Scientist: The target is a host attachment protein from Gammaproteobacteria: MSNQWIVVSDAARARLFSRDAEHKLTLVDTLKHNESEAHEGDLRTGGKGEIHDSGGSGQHQADPQTTTSEKHADIFAKQVTDRLKSGLNDDAFKELVIVADPSFLGRLRDHMDNPLRDTVRKTLDKNWAQHDQQQIEKQLDNQL

The starting antibody Fv, numbered sequentially along its heavy (HC) and light (LC) chains, is: VH: QVQLQESGPGLVAPSQSLSITCTVSGFSLSSYGVNWVRQPPGKGLEWLGMIGTGGDALYNSALKSRLSISKDNSKSQVFLKMNSLHTDDTARYYCARDEKDSFGYWGQGTTLTVSS VL: DIVLTQSPASLSASVGETVTITCRASGNAQIFFAWYQQKQGKSPQLLVYSVSRLADGVPSRFSGSGSGTQYSLKINSLQPEDFGSYYCQHLFFGFATFGGGTKLEIK

This is the structural model for those sequences.
Amino acid sequence: MSNQWIVVSDAARARLFSRDAEHKLTLVDTLKHNESEAHEGDLRTGGKGEIHDSGGSGQHQADPQTTTSEKHADIFAKQVTDRLKSGLNDDAFKELVIVADPSFLGRLRDHMDNPLRDTVRKTLDKNWAQHDQQQIEKQLDNQL
Amino acid sequence: QVQLQESGPGLVAPSQSLSITCTVSGFSLSSYGVNWVRQPPGKGLEWLGMIGTGGDALYNSALKSRLSISKDNSKSQVFLKMNSLHTDDTARYYCARDEKDSFGYWGQGTTLTVSS
Amino acid sequence: DIVLTQSPASLSASVGETVTITCRASGNAQIFFAWYQQKQGKSPQLLVYSVSRLADGVPSRFSGSGSGTQYSLKINSLQPEDFGSYYCQHLFFGFATFGGGTKLEIK
């Protein structure tokens, strides 16, 4: 009986797996960034009816895409940590392994309370967001 | 054969910017992250930040507004930049390979003196 | 963020003695704990990682232990080459924090 969850994530998608004693993964949930909330907060294109990400504004917003991407990543990290807190409250796992790049790991950490942080057994700086489940299973045997 | 070597300007005036290069060999920057650590004369170690395998960086929160870490995988180089230098930034600066659970390999360090 | 309080700040001991250096974490540090030795004029070197695992080439007279908020490095049968400074480290989610250090002098 495995009490371990594996989170494989980037700033746009997170897959949550349970890992059993035979090291097999079962998909528990898939989370995707909620684009609707980000777009509601950014209605600059609504006045013209076109997509206009590079503002060209007198505000010197040389990189609005980068600022929007940081906001999206922070919103998604909170979404992921809220889901993990729900799983912890349901006793769905006792240990976490989190696979993501350092920037997103840092965002996850900032949204975690101490009880959730205490479940983290390991973090891996690997770009596995595009790996299929079998690839992830194989890689975890080498990493754990 | 894992090696890291820091190089920098040695002496810099206050309010100017620091740029230090960590040149690595015996491993790929696509496979391992790199940490930056400094040590003021006679004092302890202070972690500055790190850059991950994908090029994302993390920073010491107390210094984040002044720090930038980047890399060039093809040159096997990691760059530390620090703006608005103070005399308190006088220290020996190290780069170290990230082992996930420790820093296993360190460079020799390079000394930066911030003096007017 | 976890703050590490390392003690003692300095100590003197004779060859052959056993010494213990402690590090207190402001919160649960779990297994994410390491120790480094720095001889004067040299770079730090990893001694212990994951609380109690010795790095390659480290003599068995060194041992690490601890859990929760209390961690220790023990040096049995102190040798002349063991003098120098020792640092504890917490490393979690890619963020690192060092203790203030302990300077070990051999009498």

Colleague: All structures and binding outcomes here are computational predictions, and none has been measured.

Scientist: Is HC L58M with LC I31Y/F32Y predicted to harm or help the complex?

Colleague: It harms it badly, so the starting design remains the parent. There, HC L58 rests against target P102, LC F32 lies against target R121, and LC I31 only grazes that arginine. The new design cannot be placed reliably on the target. The tyrosines add bulk and hydroxyl groups that may be hard to accommodate, but this design alone cannot assign blame.

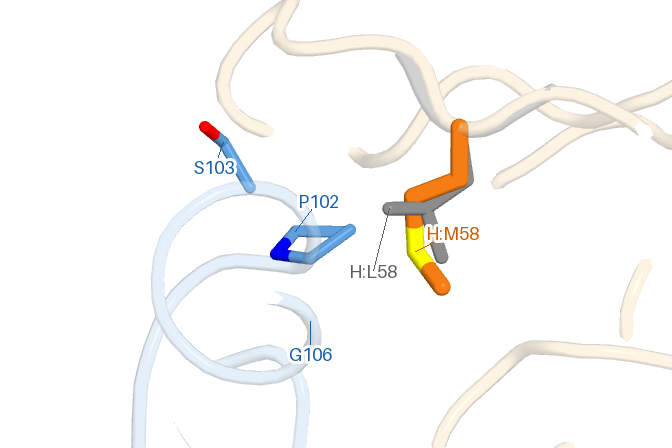
HC L58M, overlaid on the parent's pose near target P102, S103 and G106, with the old side chain gray, the new one orange and target residues blue. The close-ups each come from a single predicted structure, whose polar contacts are dashed; the text follows the consensus of the predictions, so the two can differ.

Scientist: Is LC Q30N/F93I/F95Y predicted to improve on the parent?

Colleague: No, it is a large step backward. In the parent, LC Q30 hydrogen bonds to the backbone of target D118 and V120. LC F93 nestles among target I98, L105, R109, M112, V120 and T123, a largely hydrophobic pocket, while LC F95 covers target G106 and R109 on a helix. The variant has no dependable pose. A shorter amide might miss the backbone and isoleucine might underfill the pocket, but neither effect is isolated.

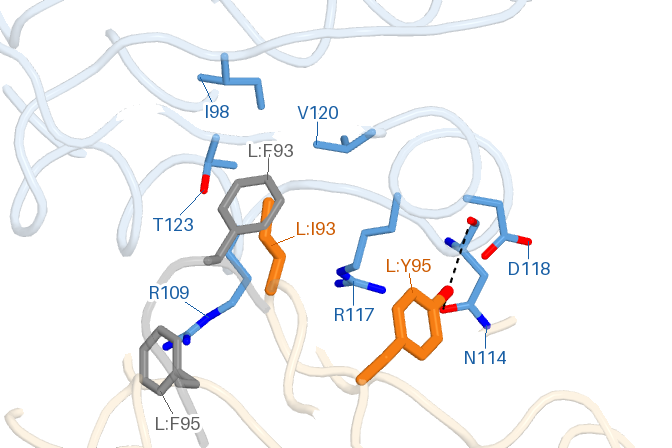
LC F93I/F95Y, shown with target I98, R109, N114, R117, D118, V120 and T123.

Scientist: Is predicted complex formation favoured or disfavoured by HC K100L with LC N28Q/F95S?

Colleague: Strongly disfavoured. Leucine cannot keep the salt bridge from HC K100 to target D125. Glutamine lengthens LC N28, which hydrogen bonds to target D118, and serine removes the LC F95 ring from target G106 and R109. Any of these could matter, and the variant's placement is too uncertain to show what the new residues do.

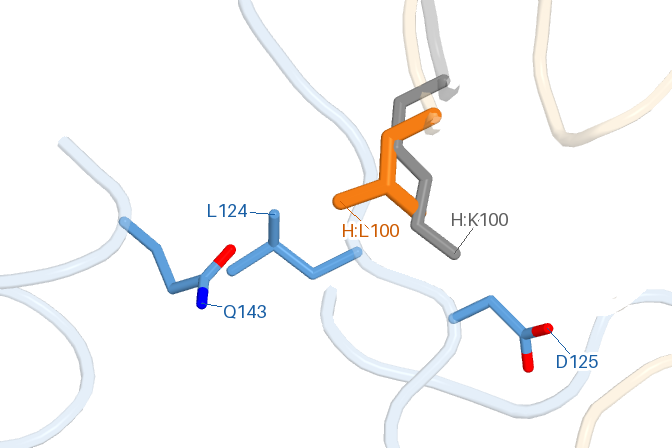
HC K100L, shown with target L124, D125 and Q143.

Scientist: Is LC F32W expected to bind worse than the parent?

Colleague: Yes, it is predicted to be far worse. Where phenylalanine lies against target R121, tryptophan spreads across target V120, R121 and K122. However, LC Q30 loses its hydrogen bond to the target V120 backbone. The larger ring may displace its own loop, CDR-L1, so touching more of the target need not mean fitting it better.

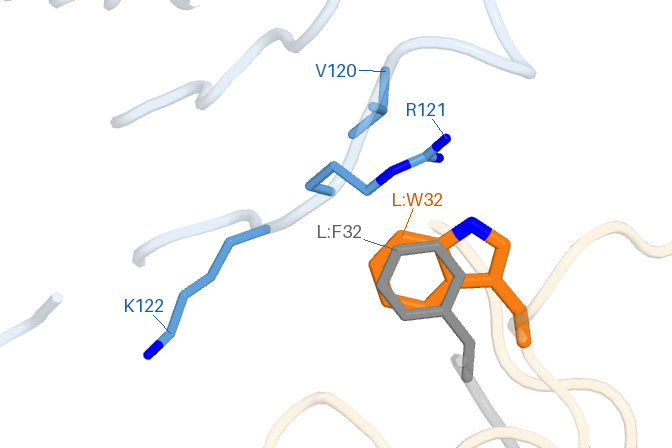
LC F32W, shown with target V120, R121 and K122.

Scientist: Where does LC F32Y alone land relative to the parent?

Colleague: Far below it in the predictions. Only a hydroxyl is added to the ring beside target R121, yet no reliable pose emerges. Taken with tryptophan, this suggests little room for anything larger than phenylalanine. This substitution could also account for the first design's decline, although that does not clear its companions.

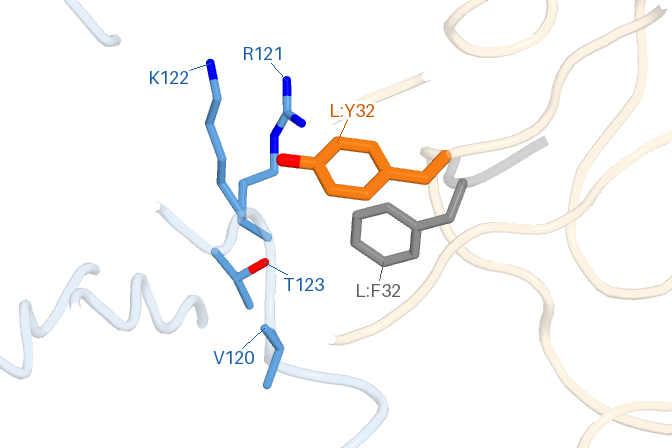
LC F32Y, shown with target V120, R121, K122 and T123.

Scientist: Is HC T53V harmful or helpful to the modelled complex?

Colleague: Harmful. HC T53, in CDR-H2, hydrogen bonds to target D125 through both its backbone and its side chain. Valine has nearly the same shape but no hydroxyl, and it hardly meets that aspartate. The hydrogen bond from LC N28 to target D118 also disappears. The threonine hydroxyl probably helps hold this loop against the target's carboxylate.

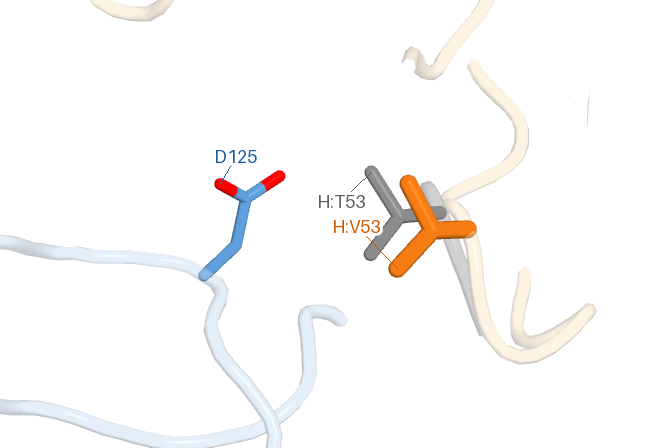
HC T53V, shown with target D125.

Scientist: Is HC L58I/K100Q with LC N28D a predicted improvement?

Colleague: Yes, and this design becomes the parent. HC I58 keeps leucine's contact with target P102. In CDR-H3, HC Q100 gives up the salt bridge to target D125, instead hydrogen bonding to that residue's backbone and resting against target L124. A neutral amide may suit this spot because it costs less to take out of water than a charge does.

Meanwhile, LC D28 replaces the hydrogen bond to target D118 with a close approach of negative charges, and LC F92 loses contact with target R117. Those changes look unfavourable, so the gain probably comes from the HC substitutions.

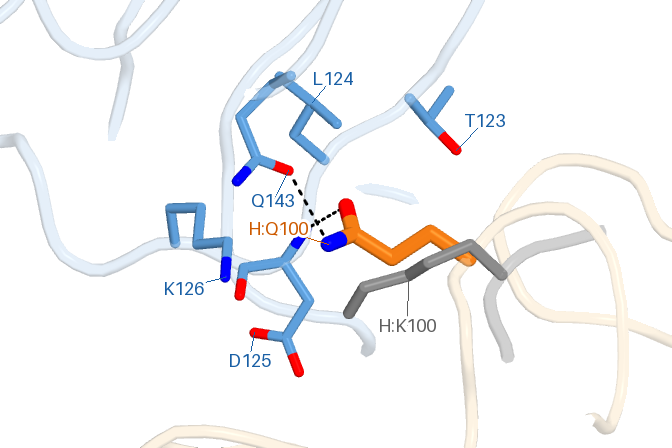
HC K100Q, shown with target T123, L124, D125, K126 and Q143.

Scientist: Do the predictions favour or disfavour the complex with LC D28T/F92W/F95Y?

Colleague: They disfavour it. LC T28 removes the like charge beside target D118 but scarcely reaches it. LC W92 gives up phenylalanine's contact with target V120 and only brushes target R109 and R117, while LC Y95 keeps target R109 but loses G106. LC I31 gains contact with target R121, but LC Q30 lets go of target D118. The enlarged CDR-L3 rings may seat poorly, though their effects cannot be separated.

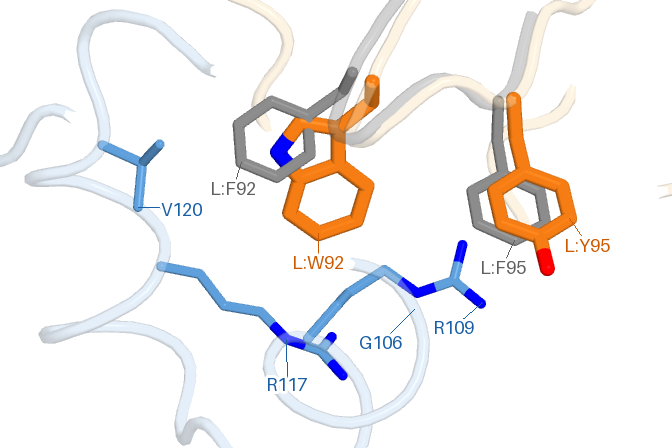
LC F92W/F95Y, shown with target G106, R109, R117 and V120.

Scientist: Is LC F92M worse than the parent in predicted binding?

Colleague: Yes, it is worse. Phenylalanine sits against target V120, whereas methionine lies against target R117 instead. Being hydrophobic is apparently not enough here, and a flat, rigid ring may hold the valine contact better than a flexible chain.

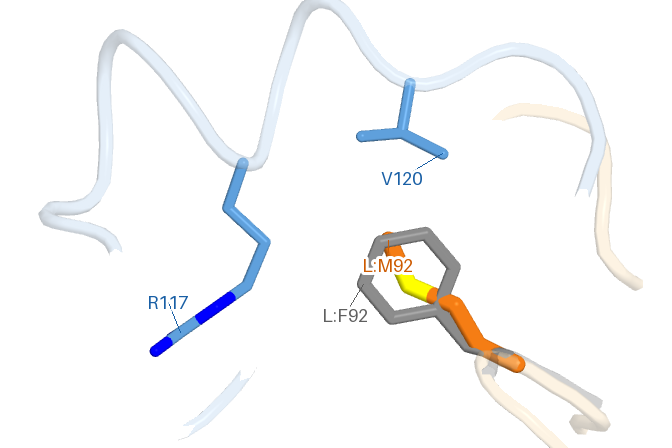
LC F92M, shown with target R117 and V120.

Scientist: Where do the predictions put LC F93W against the parent?

Colleague: Far below it. LC F93 occupies the pocket between the target helix bearing L105 and R109 and the strands bearing target I98 and T123. With tryptophan there is no trustworthy placement. The likeliest inference is that the pocket accommodates a phenyl ring but not the larger indole.

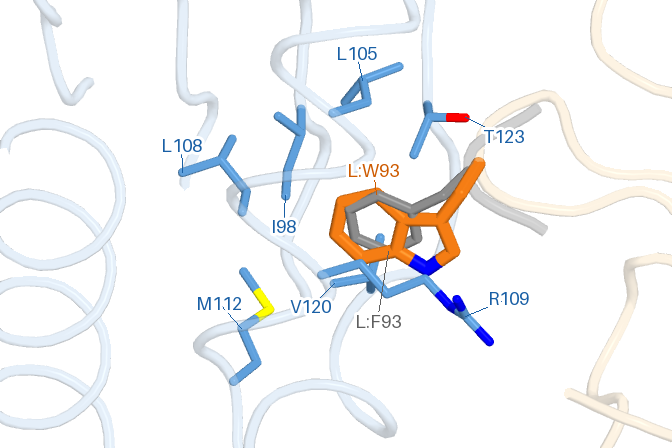
LC F93W, shown with target I98, L105, L108, R109, M112, V120 and T123.

Scientist: Does LC D28N harm or help the predicted complex?

Colleague: It helps, and this design is the new parent. Restoring the original asparagine removes the negative charge beside target D118 and recovers the hydrogen bond. The side chains are almost the same size, but the amide can donate a hydrogen to the carboxylate. LC N28D therefore seems to be a cost that the accompanying HC substitutions outweigh.

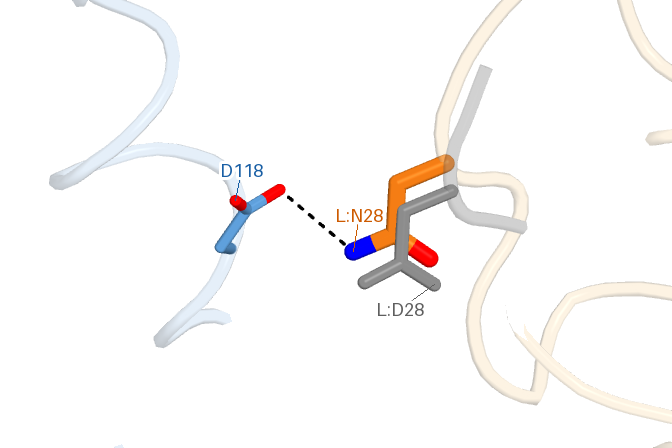
LC D28N, shown with target D118.

Scientist: Is HC D56N with LC F92L/F95G expected to improve on this parent?

Colleague: No, it is a major setback. Despite lying near the like charge of target D101, HC D56 contacts target D101, P102 and S103 and hydrogen bonds to the S103 backbone. Asparagine keeps only the packing against target S103. LC F92 contacts target R109, R117 and V120 in this parent, but leucine retains just R109, which LC G95 merely skims.

HC Q100 gains a hydrogen bond to target T123 and LC I31 meets target R121, but LC Q30 loses its bond to target V120 and LC F93 loses target I98. Removing the rings plausibly loosens CDR-L3, though the HC substitution may contribute.

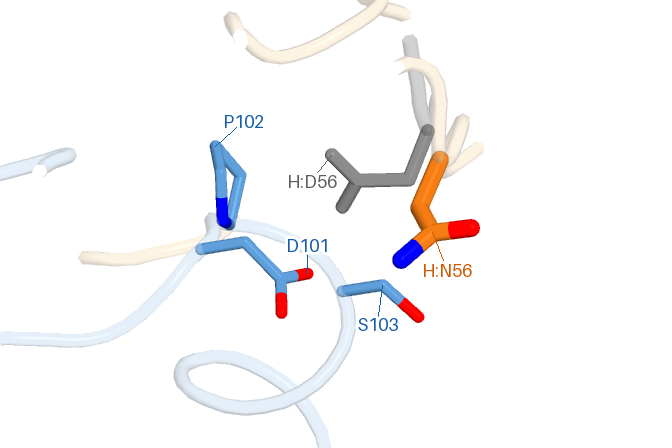
HC D56N, shown with target D101, P102 and S103.

Scientist: Is complex formation predicted to be favoured or disfavoured by HC D56E with LC N28R/F95R?

Colleague: Heavily disfavoured. HC E56 keeps the like charge near target D101 while losing aspartate's packing and hydrogen bond. LC R95 finds no stable contact, perhaps because it brings a positive charge to where the ring meets target R109. LC R28 trades a hydrogen bond for a salt bridge with target D118, the HC S31 backbone bonds to target K126, and LC I31 meets target R121. However, LC Q30 loses its packing against target D118 and its bond to target V120. The new contacts apparently cannot repay the losses.

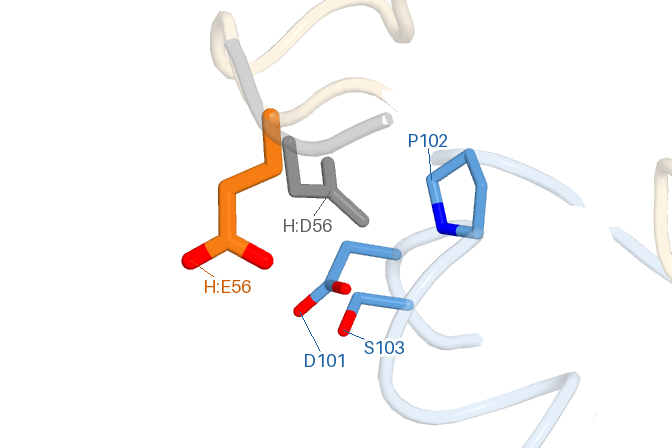
HC D56E, shown with target D101, P102 and S103.

Scientist: Is HC I58Q predicted to bind worse than the parent?

Colleague: Yes, much worse. Glutamine keeps isoleucine's contact with target P102 and adds a hydrogen bond to its backbone, while LC D1 gains a salt bridge to target R109. These contacts do not explain the result. One possibility is that burying an amide against the nonpolar proline ring costs more than the hydrogen bond returns.

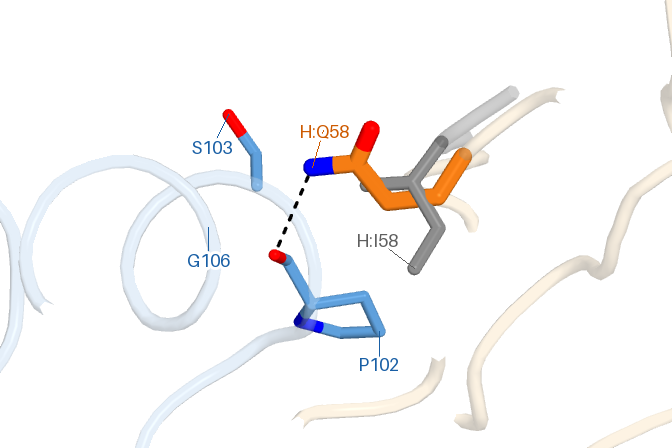
HC I58Q, shown with target P102, S103 and G106.

Scientist: Where does LC Q30K land relative to the parent?

Colleague: About on par in the predictions, so the parent is kept. Lysine preserves the packing and backbone hydrogen bond at target D118 but lacks glutamine's bond to target V120. Its positive charge near the aspartate may offset that loss.

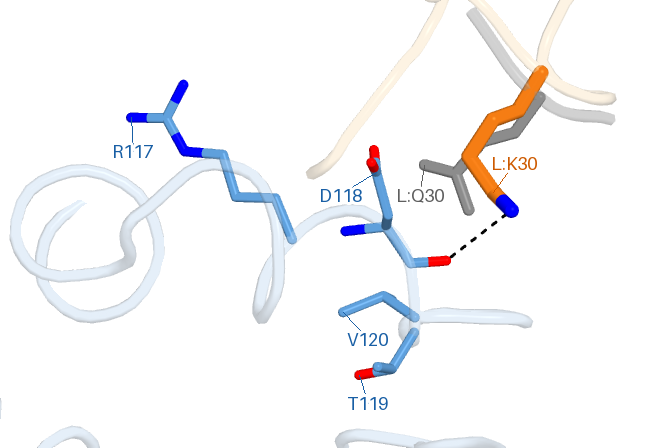
LC Q30K, shown with target R117, D118, T119 and V120.

Scientist: Which design is best overall?

Colleague: The one carrying HC L58I/K100Q, with the LC back at its starting sequence. It is predicted to bind far better than the starting design, and its interface is modelled with confidence. Neither substitution appears alone, so the credit belongs to the pair.

Its sequence is: VH: QVQLQESGPGLVAPSQSLSITCTVSGFSLSSYGVNWVRQPPGKGLEWLGMIGTGGDAIYNSALKSRLSISKDNSKSQVFLKMNSLHTDDTARYYCARDEQDSFGYWGQGTTLTVSS VL: DIVLTQSPASLSASVGETVTITCRASGNAQIFFAWYQQKQGKSPQLLVYSVSRLADGVPSRFSGSGSGTQYSLKINSLQPEDFGSYYCQHLFFGFATFGGGTKLEIK

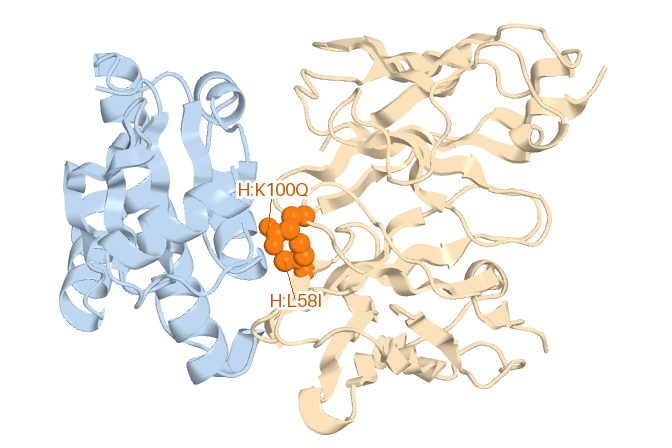
The whole final complex, with the target pale blue, the binder pale orange and the HC L58I/K100Q side chains as orange spheres.

Scientist: What does this target want from a binder?

Colleague: The predictions favour closely fitted phenylalanines: LC F93 in the hydrophobic pocket, LC F95 over target G106 and R109, LC F92 against target R109, R117 and V120, and LC F32 along target R121. Target P102 appears to prefer nonpolar partners, supplied by HC M50 and I58.

Around that core, they favour neutral hydrogen bonding groups: the HC T53 hydroxyl at target D125, the HC Q100 amide at its backbone, and LC N28 at target D118. LC position 30 accepts glutamine or lysine, both long donors that reach the target backbone. HC D56 makes useful-looking contacts despite the nearby target D101, although its replacements appear only alongside other substitutions.

The predictions argue against enlarging or removing the phenyl rings, dropping the hydroxyl at HC 53, and placing an acid at LC 28 or an amide at HC 58. They give little reward for an extra contact when the surrounding fit suffers.